Q: The target is the HTH-type transcriptional repressor CzrA from Lactobacillales.

Target sequence: MTKQLDTQLSNQTVQMFKILGDQTRFRILYLLETKEWPVNAIAQELKMEQSAVSHQLRKLKEAKLVKSRREGKNILYSQADAHVYDLLHLALEHAQHTQN

Starting minibinder: SEEEYEKLVEKRADEAYEIIGKENGDEDMAEIFVIFMGNIEDENGKNPSKEKVEKEKKKFKEINLEDDIKKNKKALKAFEKEFKIFEKEFLALQ

Computed backbone of the complex, before any changes:
Amino acid sequence: MTKQLDTQLSNQTVQMFKILGDQTRFRILYLLETKEWPVNAIAQELKMEQSAVSHQLRKLKEAKLVKSRREGKNILYSQADAHVYDLLHLALEHAQHTQN
Amino acid sequence: SEEEYEKLVEKRADEAYEIIGKENGDEDMAEIFVIFMGNIEDENGKNPSKEKVEKEKKKFKEINLEDDIKKNKKALKAFEKEFKIFEKEFLALQ
């Protein structure tokens, strides 16, 4: 018996992929998997302006893919969704496998 | 001094979260305010020129707050008011 895909779930899933399909946001997520990063360190690592990085982090936080906490004068970002990271790792493995 | 600057930034960060975040319902905008305060430091320390502060304020608002102008004008007004307070207190430290 084939179950129909719920429209709301389908739309939410597509939205997640659209968010993940950006080179800059992908690089940010990769950095955030294993540790917390302040915005200025992310910007330095990616060779980007802090204002541009904070804009992308805001999009990721709205999608609940990253979380933040304030530590004094710094805002530290980290991963918020381990399932998304499992998905990213599978995608990276697939991409590496198809290079041959 | 550096100690006075750190106290100012922490005080303004606490106020931004209370006023912009809690009272006006935009915690993300309060975060942007705190990030801005960290961004105005130059490579030589925590005392950037008045001209650089104004230039960075304008750039940061345009890039990070454009959508909020359309969605939460009260929070944006609170943000701008907190910027002016921070700027005034920061210049008083110079």
């Amino acid at each position: 018996m084939t179950k129909q895909l719920d429209t709301q779930l389908s739309n939410q899933t597509v939205q997640m992929f659209k968010i993940l399909g950006d080179q800059t946001r992908f690089r940010i997520l990769y950095l955030l998997e294993t540790k917390e990063w302040p915005v200025n360190a992310i910007a330095q690592e990616l060779k980007m302006e802090q204002s541009a990085v904070s804009h992308q982090l805001r999009k990721l936080k709205e999608a609940k893919l990253v979380k933040s906490r304030r530590e004094g004068k710094n805002i530290l970002y980290s991963q918020a969704d381990a399932h998304v990271y499992d998905l990213l790792h599978l995608a990276l493995e697939h991409a590496q496998h198809t290079q041959n | 001094s550096e100690e006075e600057y750190e106290k100012l930034v922490e005080k303004r960060a606490d106020e931004a979260y209370e006023i912009i975040g809690k009272e006006n319902g935009d915690e993300d905008m309060a975060e942007i305010f705190v990030i801005f305060m960290g961004n105005i430091e130059d490579e030589n320390g925590k005392n950037p020129s008045k001209e650089k502060v104004e230039k960075e304020k304008k750039k940061f608002k345009e890039i990070n707050l454009e959508d909020d102008i359309k969605k939460n004008k009260k929070a944006l007004k609170a943000f701008e008011k907190e910027f002016k307070i921070f700027e005034k207190e920061f210049l008083a430290l110079q």

A: Every structure and binding outcome discussed here comes from computation, not from experiment.

Q: The first trial is D26->S + E41->R. Binder loop residue D26 has no lasting target contact, while E41 in helix 2 forms a salt bridge with target K73. What is the effect on affinity?

A: No discernible effect is predicted, so the starting design remains the incumbent, the best so far. Neither new residue engages the target, and binder V34 also loses contact with K73. The salt bridge seems dispensable.

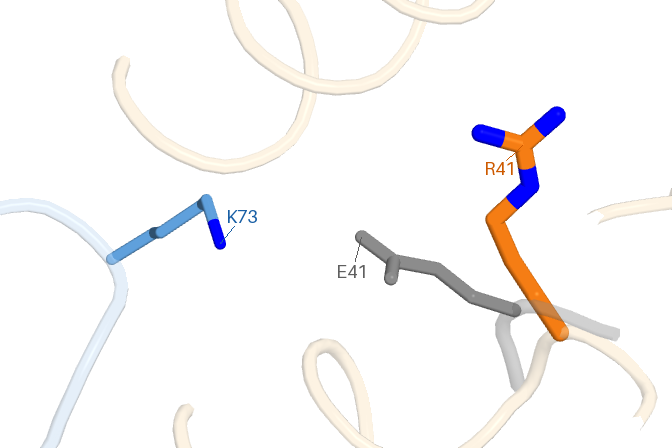
E41->R beside target K73, with the old side chain gray, the new one orange and the target blue. The close-ups each come from a single predicted structure, whose polar contacts are dashed; the text goes by what most predictions agree on, which may be fewer bonds.

Q: Binder A13, in helix 1, grazes target R70 and G72. Gain, loss or no change from A13->K?

A: A large predicted loss. The variant has no reliable placement on the target. Lysine is probably too long for this spot, and it brings positive charge near target R70 and K73.

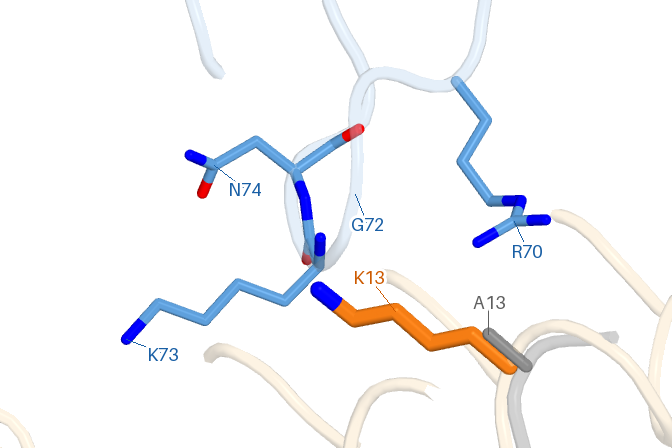
A13->K overlaid on the earlier pose, with target R70, G72, K73 and N74.

Q: Binder loop residue K46 makes no stable contact, and F60 in helix 3 rests on target S51. Which binds more strongly, K46->R + F60->L or the incumbent?

A: Neither; they look equivalent in the predictions, and the incumbent stays. R46 and L60 make no lasting contact, while binder I69 now meets target R58, perhaps offsetting the lost packing.

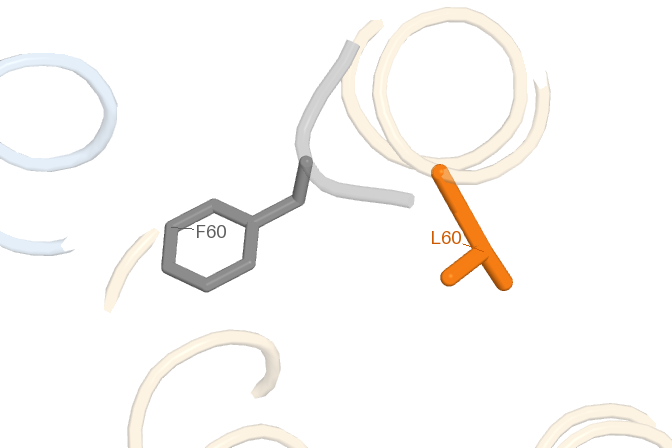
F60->L, with the old binder overlaid on the new pose.

Q: In helix 2, binder E31 pairs with target K61, hydrogen-bonds to S68 and Y77, and lies against I75. Binder A13 skims target R70 and G72. Does A13->I + E31->Q reduce the binder's hold?

A: Yes, the predicted hold is reduced, and no dependable pose emerges. Glutamine lacks the charge that attracts K61, and isoleucine may crowd position 13, but their effects cannot be separated.

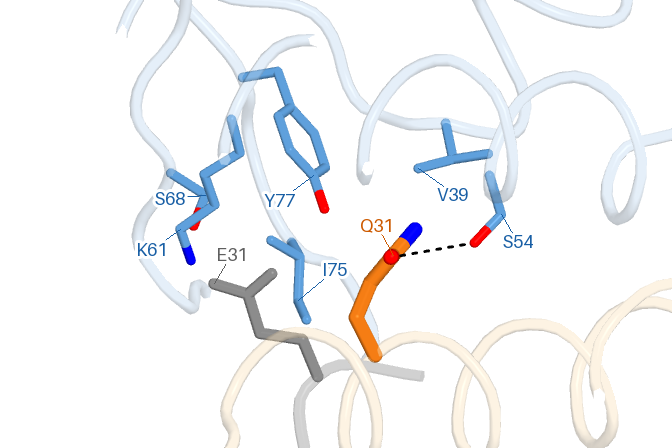
E31->Q among target V39, S54, K61, S68, I75 and Y77.

Q: How would A13->I + V34->E change the interaction? Alongside the same alanine, it replaces a helix 2 valine nestled against target K73 and I75.

A: It is predicted to weaken it greatly, leaving the binding geometry uncertain. This fares worse than the previous pairing with A13->I, plausibly because a charged glutamate suits the nonpolar I75 poorly.

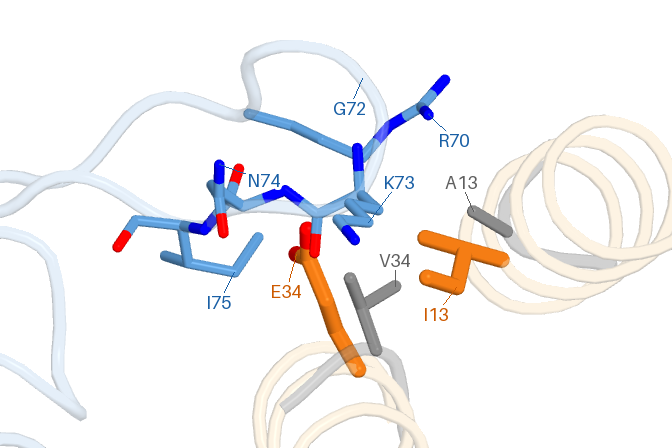
A13->I + V34->E overlaid on the earlier pose, with target R70, G72, K73, N74 and I75.

Q: Binder Y17 in helix 1 leans on target R70, while N39 in helix 2 touches and hydrogen-bonds to target Q50. What does Y17->M + N39->S do to affinity?

A: Predicted affinity increases greatly, and this becomes the incumbent. M17 still lies against R70, and S39 touches Q50 without the hydrogen bond. Binder D28 gains packing with target K61, and binder F60 with Q50, while binder E31 loses its bond to target Y77. A flexible methionine and a smaller serine may let the helices settle better, though neither earns the credit alone.

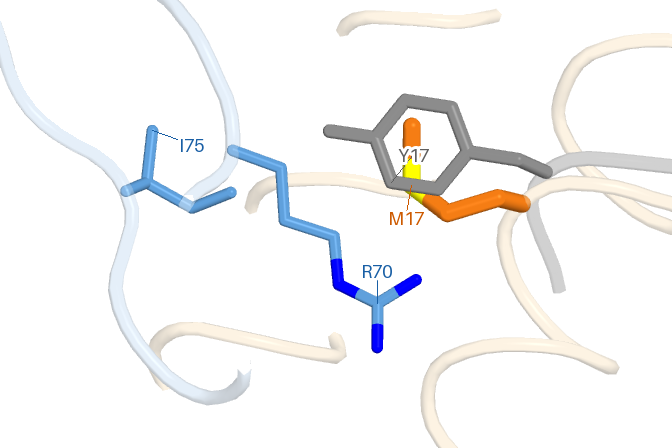
Y17->M beside target R70 and I75.

Q: Binder A13 now brushes target R70, and S39 sits against target Q50. Gain, loss or no change from A13->Y + S39->H?

A: A large computed loss. Y13 reaches target K73 and H39 keeps Q50, but binder D28 and V34 lose their packing with target K61 and K73, respectively. The added bulk may push the surfaces out of register.

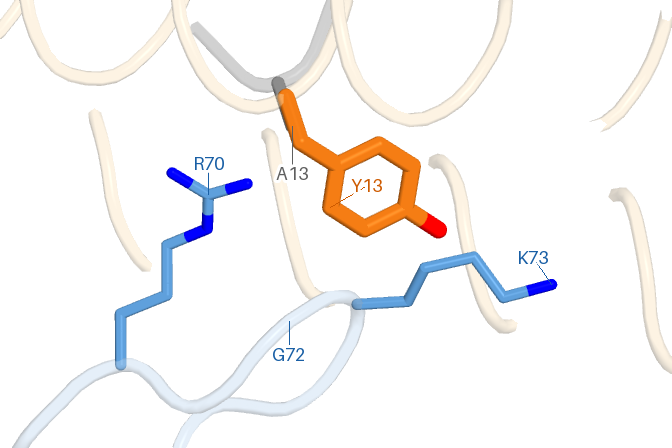
A13->Y with target R70, G72 and K73.

Q: Neither binder E43 in helix 2 nor G45 in the following loop holds a steady contact. How does E43->K + G45->M rank against the incumbent?

A: The variant appears stronger in the predictions and becomes the incumbent. K43 forms a salt bridge with target E49, while M45 stays unengaged. Binder D28 gains a bridge to target R58, and binder K59 and N64 settle against target S51 and S54. Lost are the binder's D28 and V34 packing with target K61 and K73, and its K71 bridge to target E62. Reversing the charge near E49 is the likeliest cause, though it is not tested alone.

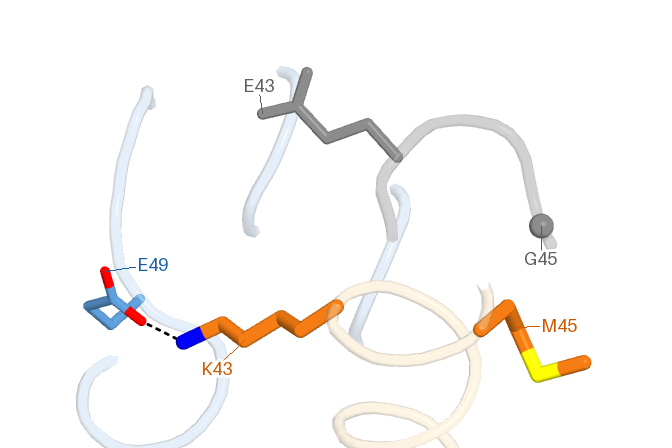
E43->K + G45->M with target E49, the old binder overlaid on the new pose.

Q: Binder loop residue N44 has no regular partner, but N64 in helix 3 hydrogen-bonds with target S51, S54, H55 and R58, largely through backbone atoms. Does N44->F + N64->V loosen the hold?

A: No, the modelled hold is about the same, and the incumbent stays. Neither new residue engages the target. However, binder I63 gains contact with target S54, and binder E66 hydrogen-bonds to target H55, so neighbours may compensate.

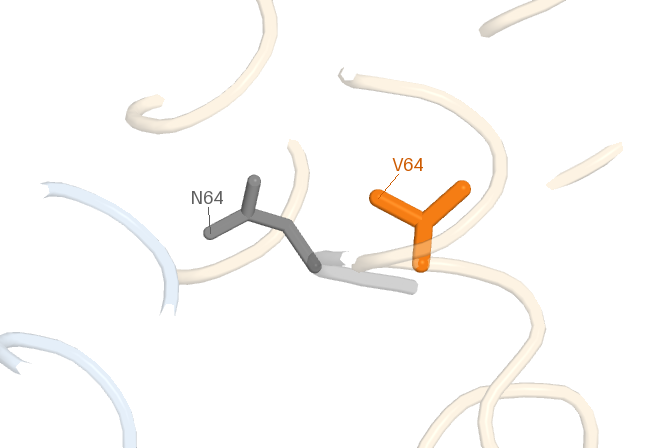
N64->V, with the old binder superimposed on the new pose.

Q: At this point binder A13 rests on target R70, and E41 both touches and pairs with target K73. How would A13->M + E41->L change the interaction?

A: It is expected to weaken it sharply. M13 contacts R70 and K73, but binder M17 loses R70, and L41 has no stable partner. Since E41->R was tolerated earlier, crowding at position 13 is the stronger suspect.

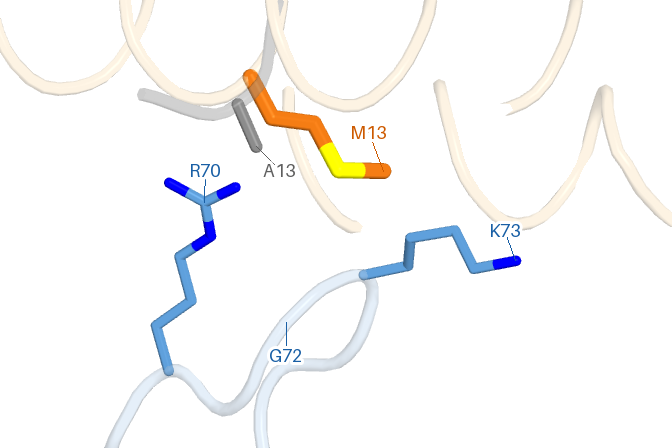
A13->M with target R70, G72 and K73.

Q: Binder G38 in helix 2 just reaches target Q50, and F60 lies against target Q50 and S51. How does G38->D + F60->H affect affinity?

A: Predicted affinity decreases steeply, with no trustworthy pose. Aspartate may not fit where glycine sits, and histidine makes position 60 more polar. Either could be responsible.

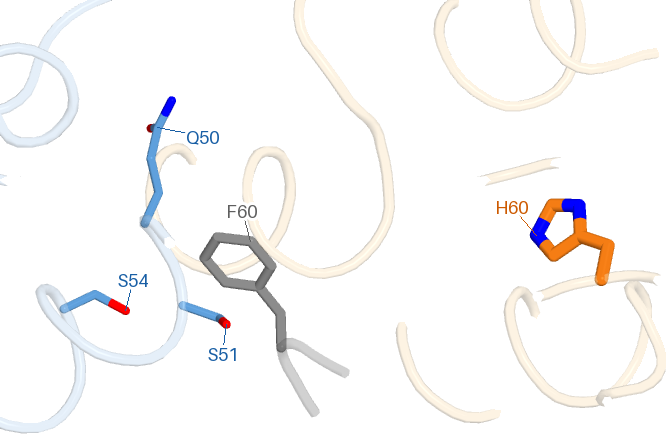
F60->H overlaid on the earlier pose, with target Q50, S51 and S54.

Q: Gain, loss or no change from E41->M alone, replacing the glutamate that pairs with target K73?

A: No change is predicted, so E41 stays. Methionine keeps the packing against K73 without the salt bridge, and binder D28 loses its bridge to target R58. Charge at position 41 again looks optional.

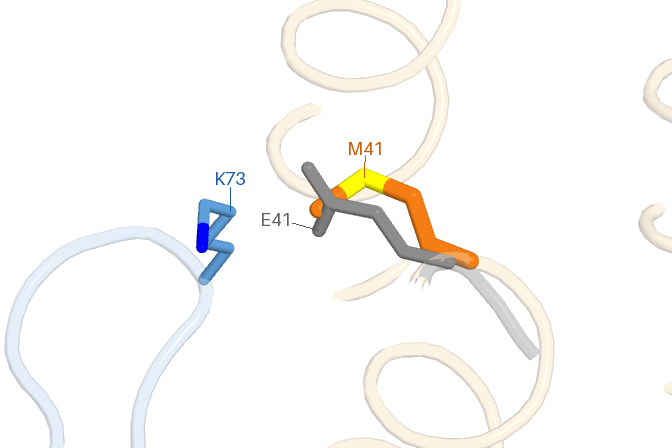
E41->M beside target K73.

Q: Binder M17 lies along target R70, and L65 in helix 3 grazes target R58. Which binds more strongly, M17->F + L65->M or the incumbent?

A: The incumbent, by prediction. F17 touches target R70 and I75, while M65 has no lasting contact. Binder V34 regains target K73, but binder E41 stops packing there and D28 loses its R58 bridge. Together with the earlier replacement of tyrosine, this hints that position 17 prefers a flexible chain to a ring, although both trials include a second swap.

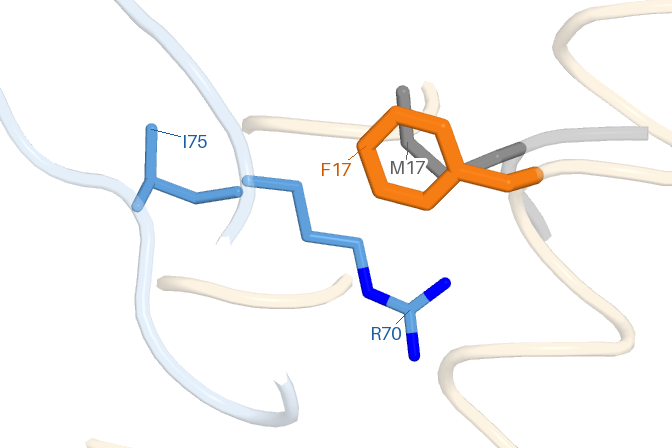
M17->F beside target R70 and I75.

Q: Binder E31 bridges to target K61, hydrogen-bonds to S68 and touches I75. Does E31->Y reduce the hold?

A: Yes, the predicted hold is severely reduced, leaving no reliable pose. A bulky, neutral ring probably cannot replace the carboxylate between K61 and S68.

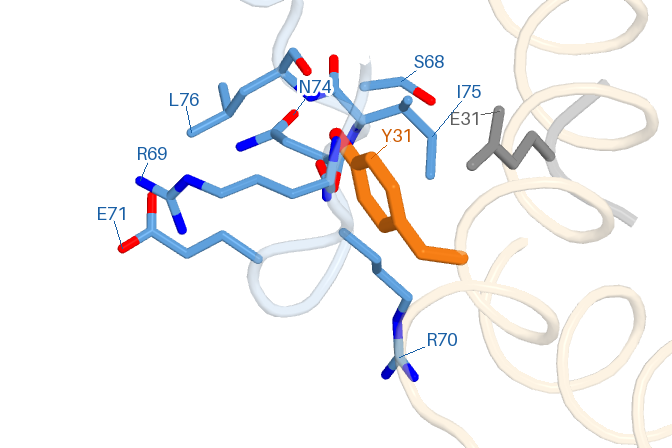
E31->Y overlaid on the earlier pose, with target residues including S68, R70 and I75.

Q: In helix 3, binder K59 pairs with target E49 and touches S51. Binder I63 contacts target S51 and H55, with a backbone hydrogen bond to the latter. How would K59->L + I63->K change the interaction?

A: It is predicted to weaken it. Both new residues touch S51 and the backbone bond survives, but position 59's salt bridge and position 63's packing against H55 disappear, as does binder D28's bridge to target R58. Any of these losses could contribute.

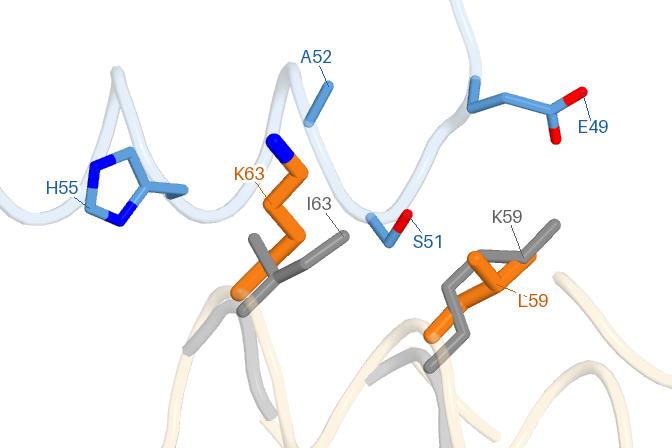
K59->L + I63->K with target E49, S51, A52 and H55.

Q: Binder L76, in helix 4, has no persistent target contact. What is the effect of L76->A on affinity?

A: Predicted affinity increases, making this the incumbent. A76 also stays out of the interface, while binder I32 gains contact with target R58. The effect is presumably indirect; the contacts do not explain it.

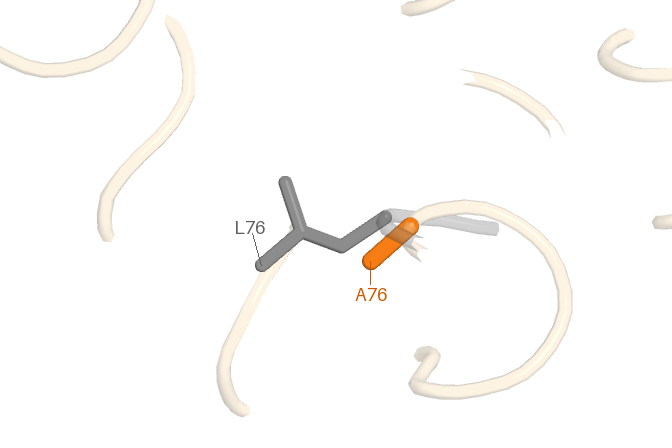
L76->A, with no target residue near enough to draw.

Q: Which design comes out best overall?

A: The one carrying Y17->M + N39->S + E43->K + G45->M + L76->A. Its interface is confidently modelled, and it is predicted to bind far better than the start.

Final sequence: SEEEYEKLVEKRADEAMEIIGKENGDEDMAEIFVIFMGSIEDKNMKNPSKEKVEKEKKKFKEINLEDDIKKNKKAAKAFEKEFKIFEKEFLALQ

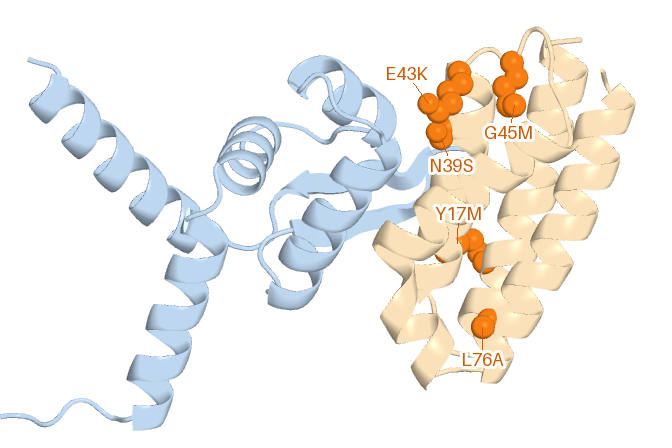
The final complex, with the target pale blue, the binder pale orange and the changed side chains as orange spheres.

Q: What does this target want from a binder?

A: The predictions favor acidic side chains facing the target's basic ones: binder E6 at K73, D14 at R70, D28 at R58 and K61, D68 at R58, and E31 at K61. Of these, only E31 is tested, and both variants replacing it fare worse. Target E49 calls for the opposite charge, supplied by binder K43 and K59.

They also favor nonpolar packing: binder M17 along target R70, V34 and I35 against target I75, and F60 and I63 around target S51. Binder E41 and N64 appear replaceable despite their contacts, and alanine is preferred to leucine at binder position 76.

The changes to avoid are bulk at binder position 13, where every larger residue tried accompanies a predicted loss, and removal of the acid at 31. On the weaker evidence of paired swaps, keep binder positions 38 and 39 small, 34 uncharged and 17 free of rings.